# Substitutions in a nanobody against a YjcQ family protein

The target is a YjcQ family protein from Eubacteriales.

Target sequence: MFKSTKEFDSAMKDILVQIRDGIAVNSLSSSIDEGDFNAALAECVDRRYLSGLSYQRTMDGKPHFSLTDVRVTYSGLTFIESH

Starting nanobody, numbered sequentially along the chain: QVQLQESGGGLVQAGGSLRLSCAASGSIYRILDMGWYRQAPGKEREQVAGITSGGSTEYADSVKGRFTISRDNDTVYLQMNSLKPEDTAVYYCAAFAKLSRRPPVYLIYWGQGTQVTVSS

All structures and outcomes here are computed predictions, and none has been checked by experiment.

## Val105→Ile

Is the Val105→Ile variant worth pursuing for binding? Not for binding, which is predicted to stay about the same. In the binder's CDR3 loop, Val105 rests against target Val25 and Phe37. Isoleucine keeps these hydrophobic contacts and also reaches target Asn26, but the extra carbon brings no apparent benefit. The starting sequence remains the working design.

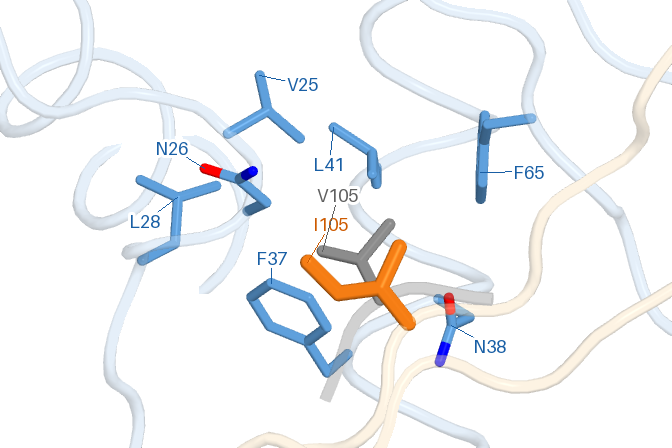
Val105→Ile is shown with the old side chain in gray, the new one in orange and target residues, including Val25, Asn26 and Phe37, in blue. The close-ups each come from a single predicted structure, whose polar contacts are dashed; the text goes by what most predictions agree on, which may be fewer bonds.

## Pro103→Ser

Is the Pro103→Ser variant predicted to bind less well than the working design? No, it is predicted to bind better. Pro103 in CDR3 simply leans on target Asn26, whereas serine forms a hydrogen bond to that loop residue's backbone. Proline has no hydrogen-bond donor, so supplying a small polar partner plausibly explains the gain. Ser103 is carried forward.

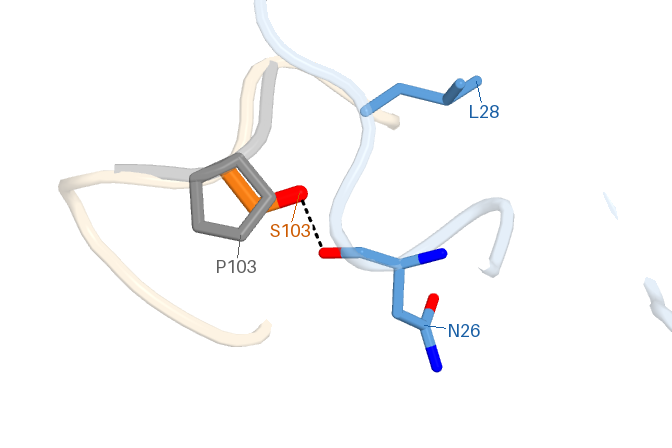
Pro103→Ser is shown beside target Asn26 and Leu28.

## Ile108→Tyr

What is the expected binding outcome of Ile108→Tyr? Probably weaker binding. Ile108 in CDR3 lies across target strand residues Gln56, His64, Phe65 and Ser66, and its backbone hydrogen-bonds to that of Phe65. Tyrosine retains all this, touches target Tyr55 and hydrogen-bonds to target Ser54, while binder Leu107 gains contact with Phe65. These added contacts do not explain the decline, although the large ring may be awkward to accommodate. Ile108 stays.

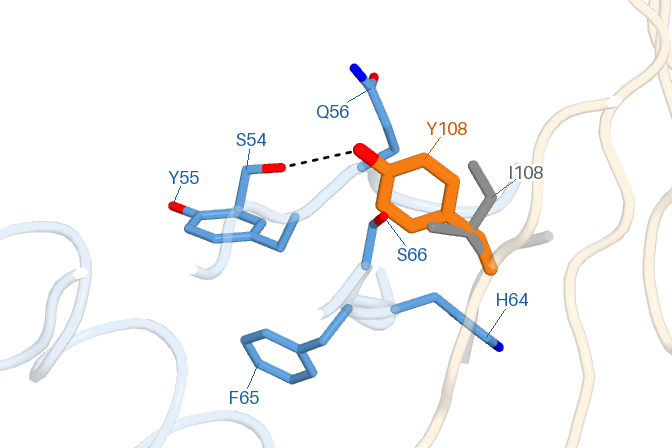
Ile108→Tyr is shown with target Ser54, Tyr55, Gln56, His64, Phe65 and Ser66.

## Phe96→His

Is Phe96→His worth pursuing for binding? No, its predicted binding is worse. Phe96 in CDR3 covers target Gln56, Thr58 and His64. Histidine gives up Gln56 but hydrogen-bonds to His64, as does the backbone of binder Leu107. Meanwhile, binder Asp33 and Thr52 lose their hold on target Met59. The new polar bonds apparently do not make up for what the larger, nonpolar ring supports, and Phe96 is kept.

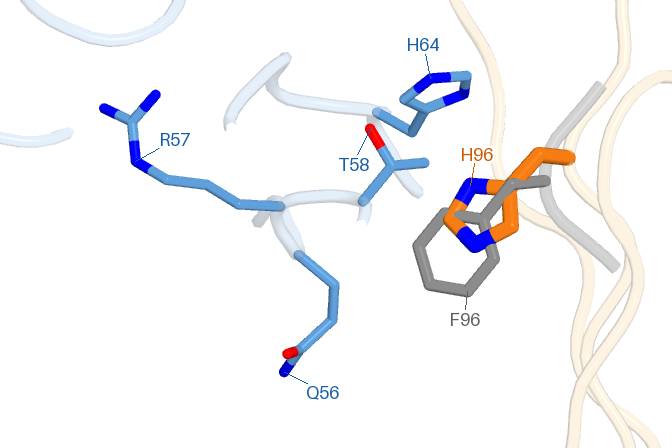
Phe96→His is shown with target Gln56, Arg57, Thr58 and His64.

## Tyr106→Gln

Is the Tyr106→Gln variant expected to bind less well than the working design? Yes, less well. Tyr106 in CDR3 spans target helix residues Glu34 and Asn38 and strand residues Lys62, Pro63 and His64. Its backbone hydrogen-bonds to target Asn38 and Phe65. Glutamine preserves those bonds and adds one to the Pro63 backbone, but no longer touches Glu34 or Lys62. Losing the broad aromatic surface is the likely cost, and the substitution is dropped.

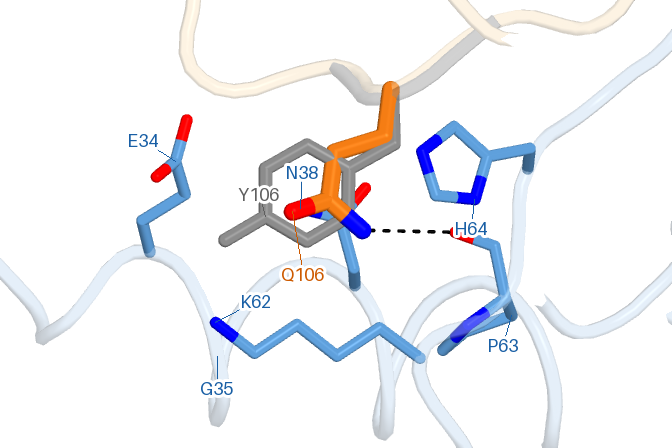
Tyr106→Gln is shown among target Glu34, Asn38, Lys62, Pro63 and His64.

## Tyr106→Trp

What is Tyr106→Trp expected to do to binding? It probably improves it. Tryptophan keeps the contacts of tyrosine, extends to target Gly35 and hydrogen-bonds to target Glu34. Its larger ring system seems to fill the space between helix and strand more fully, and its ring NH is a suitable donor for an acidic neighbour. Trp106 joins Ser103 in the working design.

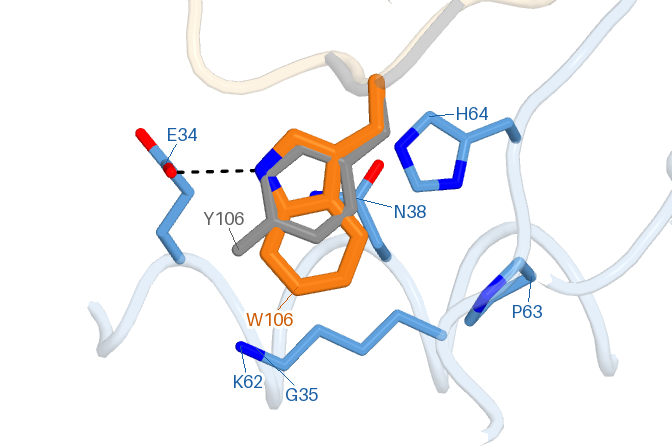
Tyr106→Trp is shown among target Glu34, Gly35, Asn38, Lys62, Pro63 and His64.

## Pro104→Phe + Ile108→Ser

Is Pro104→Phe + Ile108→Ser worth pursuing for binding? No, this CDR3 pair is predicted to bind worse. Phe104 keeps proline's contacts with target Phe37 and Asn38 and adds Ser30 and Glu34. Ser108 gains a hydrogen bond to the target's His64 backbone but stops nestling against Gln56, Phe65 and Ser66.

Elsewhere, the binder picks up contacts with target Leu41, Gln56 and Met59, while its Asp33 leaves target Thr58. The loss of proline's rigidity or of isoleucine's nonpolar surface could be responsible, but this step cannot separate them. Neither substitution is kept.

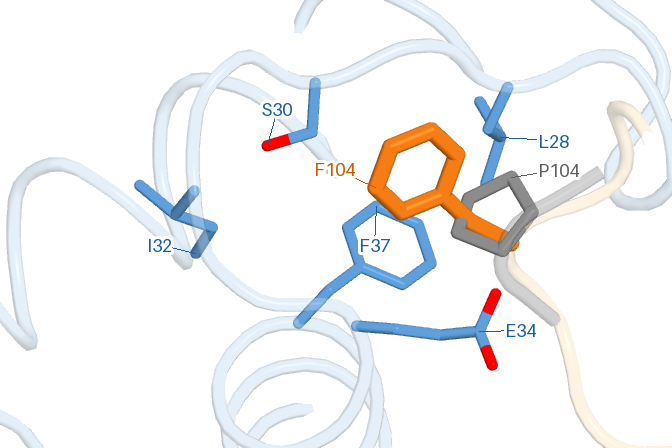
Pro104→Phe is shown with target Ser30, Glu34 and Phe37.

## Asp33→Thr

Does the Asp33→Thr variant bind less well than the working design in the model? Yes, its predicted binding is weaker. Asp33 in the binder's CDR1 touches target Thr58 and hydrogen-bonds to the backbone of target Met59. Threonine makes no lasting contact with the target. A carboxylate is a good acceptor for a backbone NH, and the shorter reach of threonine's hydroxyl may prevent it from taking over. Asp33 stays.

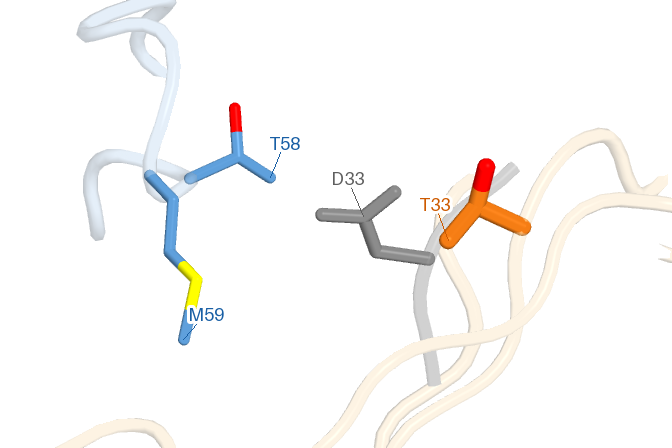
Asp33→Thr is shown beside target Thr58 and Met59.

## Trp106→Ser

What is the expected binding outcome of Trp106→Ser? Probably a large loss of binding. Serine hydrogen-bonds to target His64 and keeps the backbone pairing with Phe65, but all the ring's packing disappears, along with the bonds to target Glu34 and Asn38. Binder Asp33 and Phe96 also lose contact with target Thr58 and Gln56, respectively. This suggests that the large ring anchors the wider interface, and Trp106 is retained.

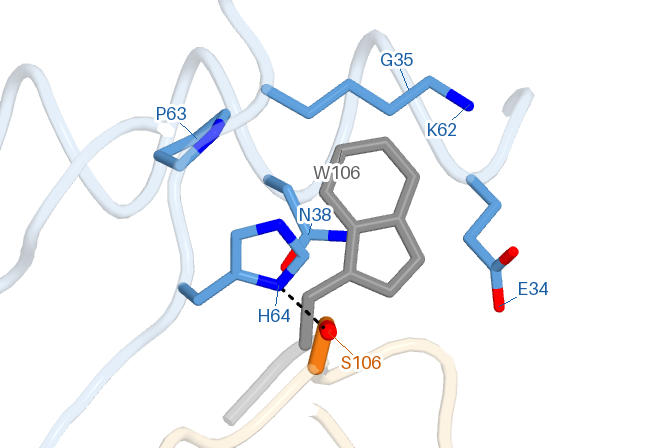
Trp106→Ser is shown among target Glu34, Gly35, Asn38, Lys62, Pro63 and His64.

## Ile108→Val

Is Ile108→Val worth pursuing for binding? Not on that ground, as predicted binding is essentially unchanged. Valine holds on to target His64, Phe65 and Ser66, including the backbone pairing. It no longer reaches target Gln56, which the binder's framework Tyr37 now touches. Both side chains are branched, nonpolar and comfortable in an extended strand, which may make them interchangeable here. The working design keeps Ile108.

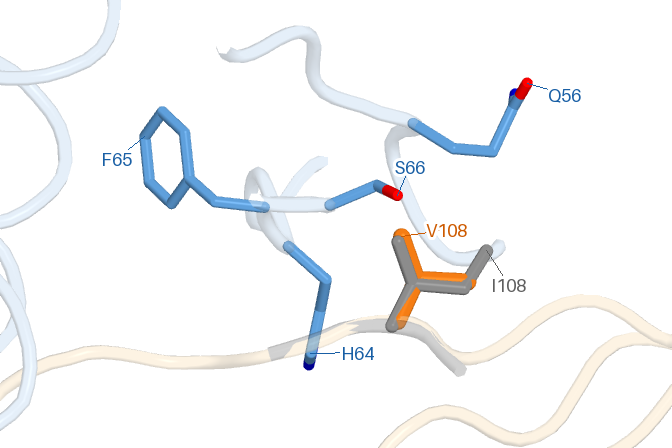
Ile108→Val is shown with target Gln56, His64, Phe65 and Ser66.

## Val105→Phe + Trp106→Val

Is Val105→Phe + Trp106→Val predicted to bind less well than the working design? Yes, far less well. The variant cannot be placed reliably on the target, so its contacts cannot be interpreted. Removing the ring between the target's helix and strand is a plausible cause, given the glutamine and serine results at binder position 106. Phenylalanine might also crowd target Val25 and Phe37, and the blame cannot be divided. Both substitutions are discarded.

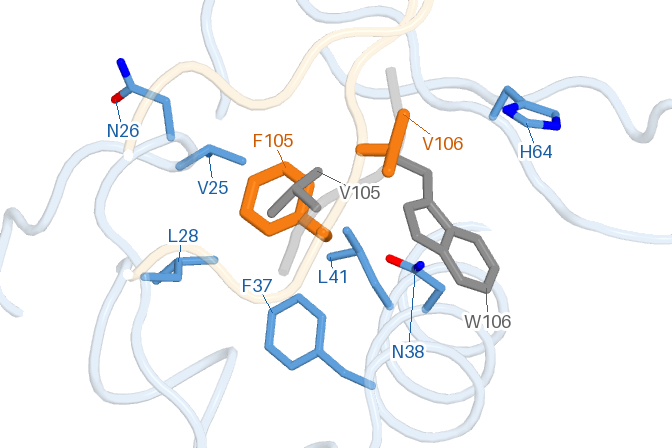
Val105→Phe + Trp106→Val is shown with target residues including Val25, Phe37, Asn38 and His64.

## Thr52→Leu

What effect on binding is expected from Thr52→Leu? Probably a reduction. Thr52 in CDR2 sits against target Met59, whereas leucine finds no stable partner. Binder Asp33 loses target Thr58, and binder Phe96 loses target Gln56, although framework Tyr37 gains it. A more hydrophobic residue might seem a natural neighbour for methionine, but shape appears to matter more here. Thr52 stays.

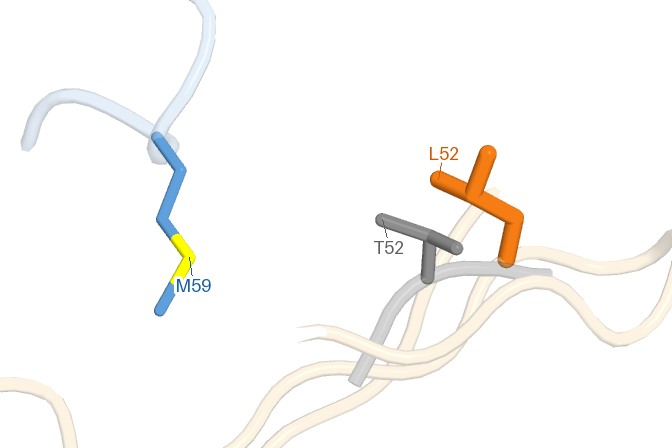
Thr52→Leu is shown beside target Met59.

## Asp33→Tyr

Is the Asp33→Tyr variant worth pursuing for binding? No, it is computed to bind worse. Tyrosine still touches target Thr58 but lacks aspartate's hydrogen bond to the Met59 backbone, and binder Phe96 slips from target Gln56. Threonine and tyrosine both forfeit that bond and both fare worse, which suggests that it is the main contribution of this position. Asp33 is kept.

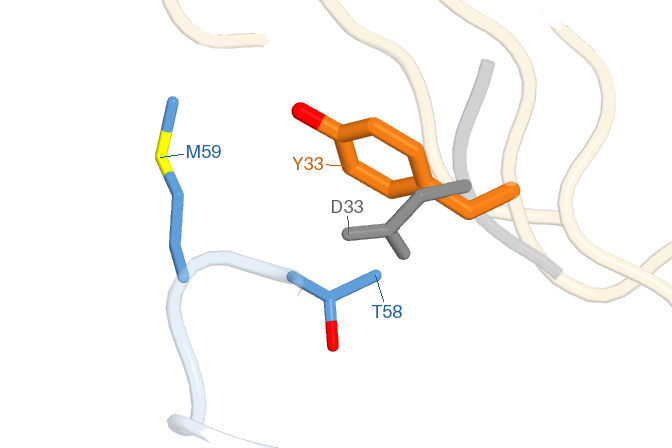
Asp33→Tyr is shown beside target Thr58 and Met59.

## Leu32→Tyr + Leu107→Phe

Is Leu32→Tyr + Leu107→Phe expected to bind less well than the working design? No, its predicted binding is better. In CDR1, residue 32 only grazes target His64, before and after. In CDR3, Leu107 lies against target Phe65 and Leu67, while Phe107 keeps Leu67 and exchanges Phe65 for Asn26. The ring may usefully bridge the target's strand and loop, or Tyr32 may help indirectly by supporting the binder's loops. Neither substitution is tried alone, so the credit belongs to the pair, and both are carried forward.

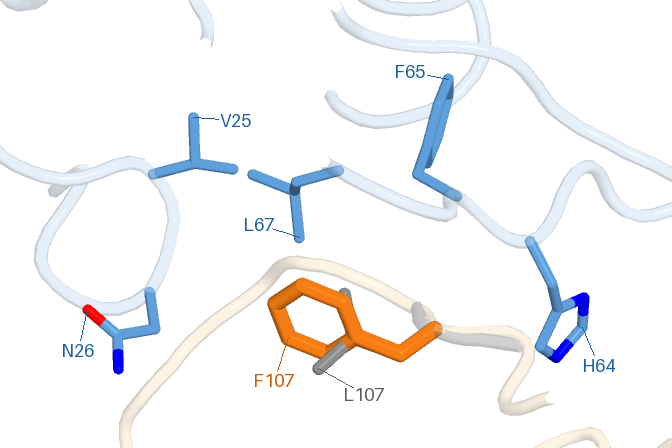
Leu107→Phe is shown with target Val25, Asn26, His64, Phe65 and Leu67.

## Glu58→Ile

What is the expected binding outcome of Glu58→Ile? Probably little or no change. Glu58 in the binder's CDR2 rests against target Met59, and isoleucine does the same. Glutamate therefore seems to contribute through its carbon chain more than through its charge. The working design keeps Glu58.

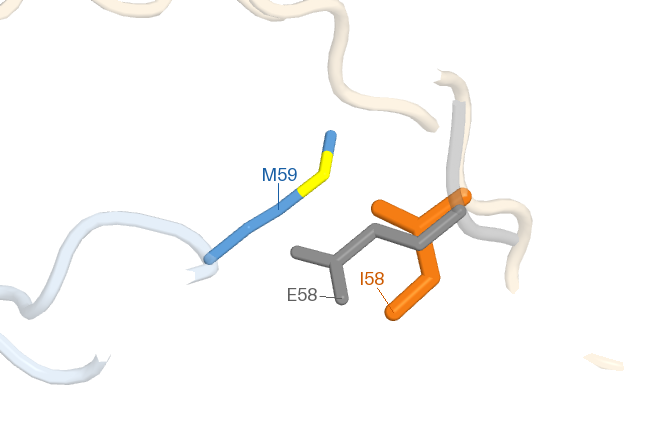
Glu58→Ile is shown beside target Met59.

## Glu58→Tyr

Is Glu58→Tyr worth pursuing for binding? No, modelled binding is weaker. Tyrosine still meets target Met59, but binder Thr52 loses contact with that residue and binder Asp33 loses its bond to the Met59 backbone. Binder Phe96 also parts from target Arg57, while binder Val105 gains target Leu41. The bulky ring may displace the Met59 loop from its other partners. Glu58 stays.

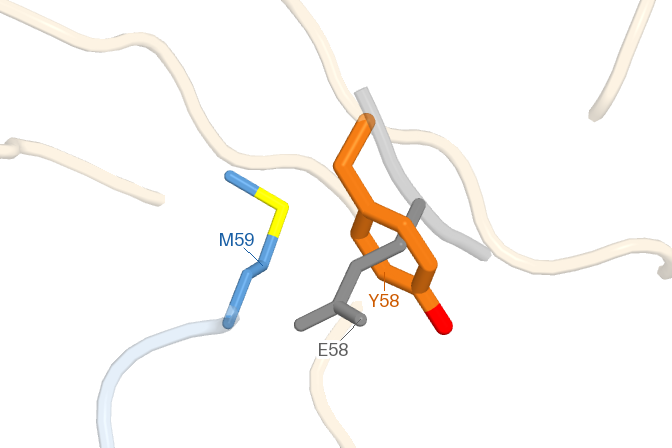
Glu58→Tyr is shown beside target Met59.

## The resulting design

The best design overall carries Leu32→Tyr + Pro103→Ser + Tyr106→Trp + Leu107→Phe. It is predicted to bind far better than the starting nanobody, and its interface is modelled with confidence.

Final sequence: QVQLQESGGGLVQAGGSLRLSCAASGSIYRIYDMGWYRQAPGKEREQVAGITSGGSTEYADSVKGRFTISRDNDTVYLQMNSLKPEDTAVYYCAAFAKLSRRSPVWFIYWGQGTQVTVSS

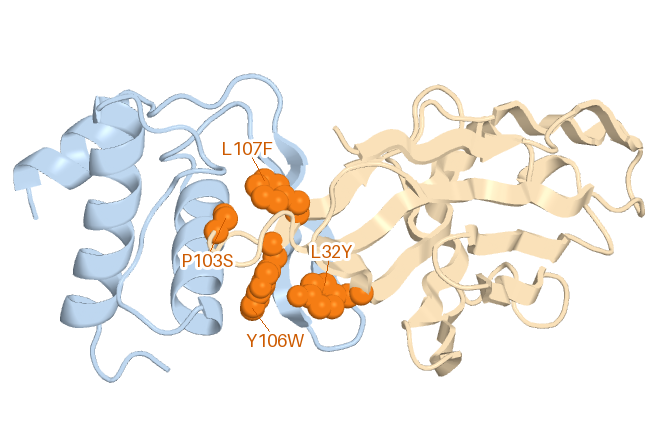
The whole final complex is shown with the target in pale blue, the binder in pale orange and the side chains that differ from the start as orange spheres.

## What this target wants from a binder

The predictions favor an interface carried by CDR3, with the backbones of binder residues 106 and 108 paired to target Phe65. Position 106 calls for a large aromatic side chain between the target's helix and strand, and tryptophan does best among those tried. Around it, the favored binder residues are serine at 103 to bond with the target's Asn26 backbone, valine or isoleucine at 105 and 108, and phenylalanine over histidine at 96. Tyr32 and Phe107 are supported only as a pair.

At target Met59, the predictions favor preserving the binder's existing arrangement: Asp33 for the backbone hydrogen bond, compact Thr52 alongside, and glutamate or isoleucine at 58.

They disfavor shrinking binder residue 106, replacing Asp33 with threonine or tyrosine, and placing leucine at 52 or tyrosine at 58 or 108. Extra contacts alone are a poor guide, since several variants gain a hydrogen bond yet lose predicted affinity, often while giving up close packing at the same position or nearby.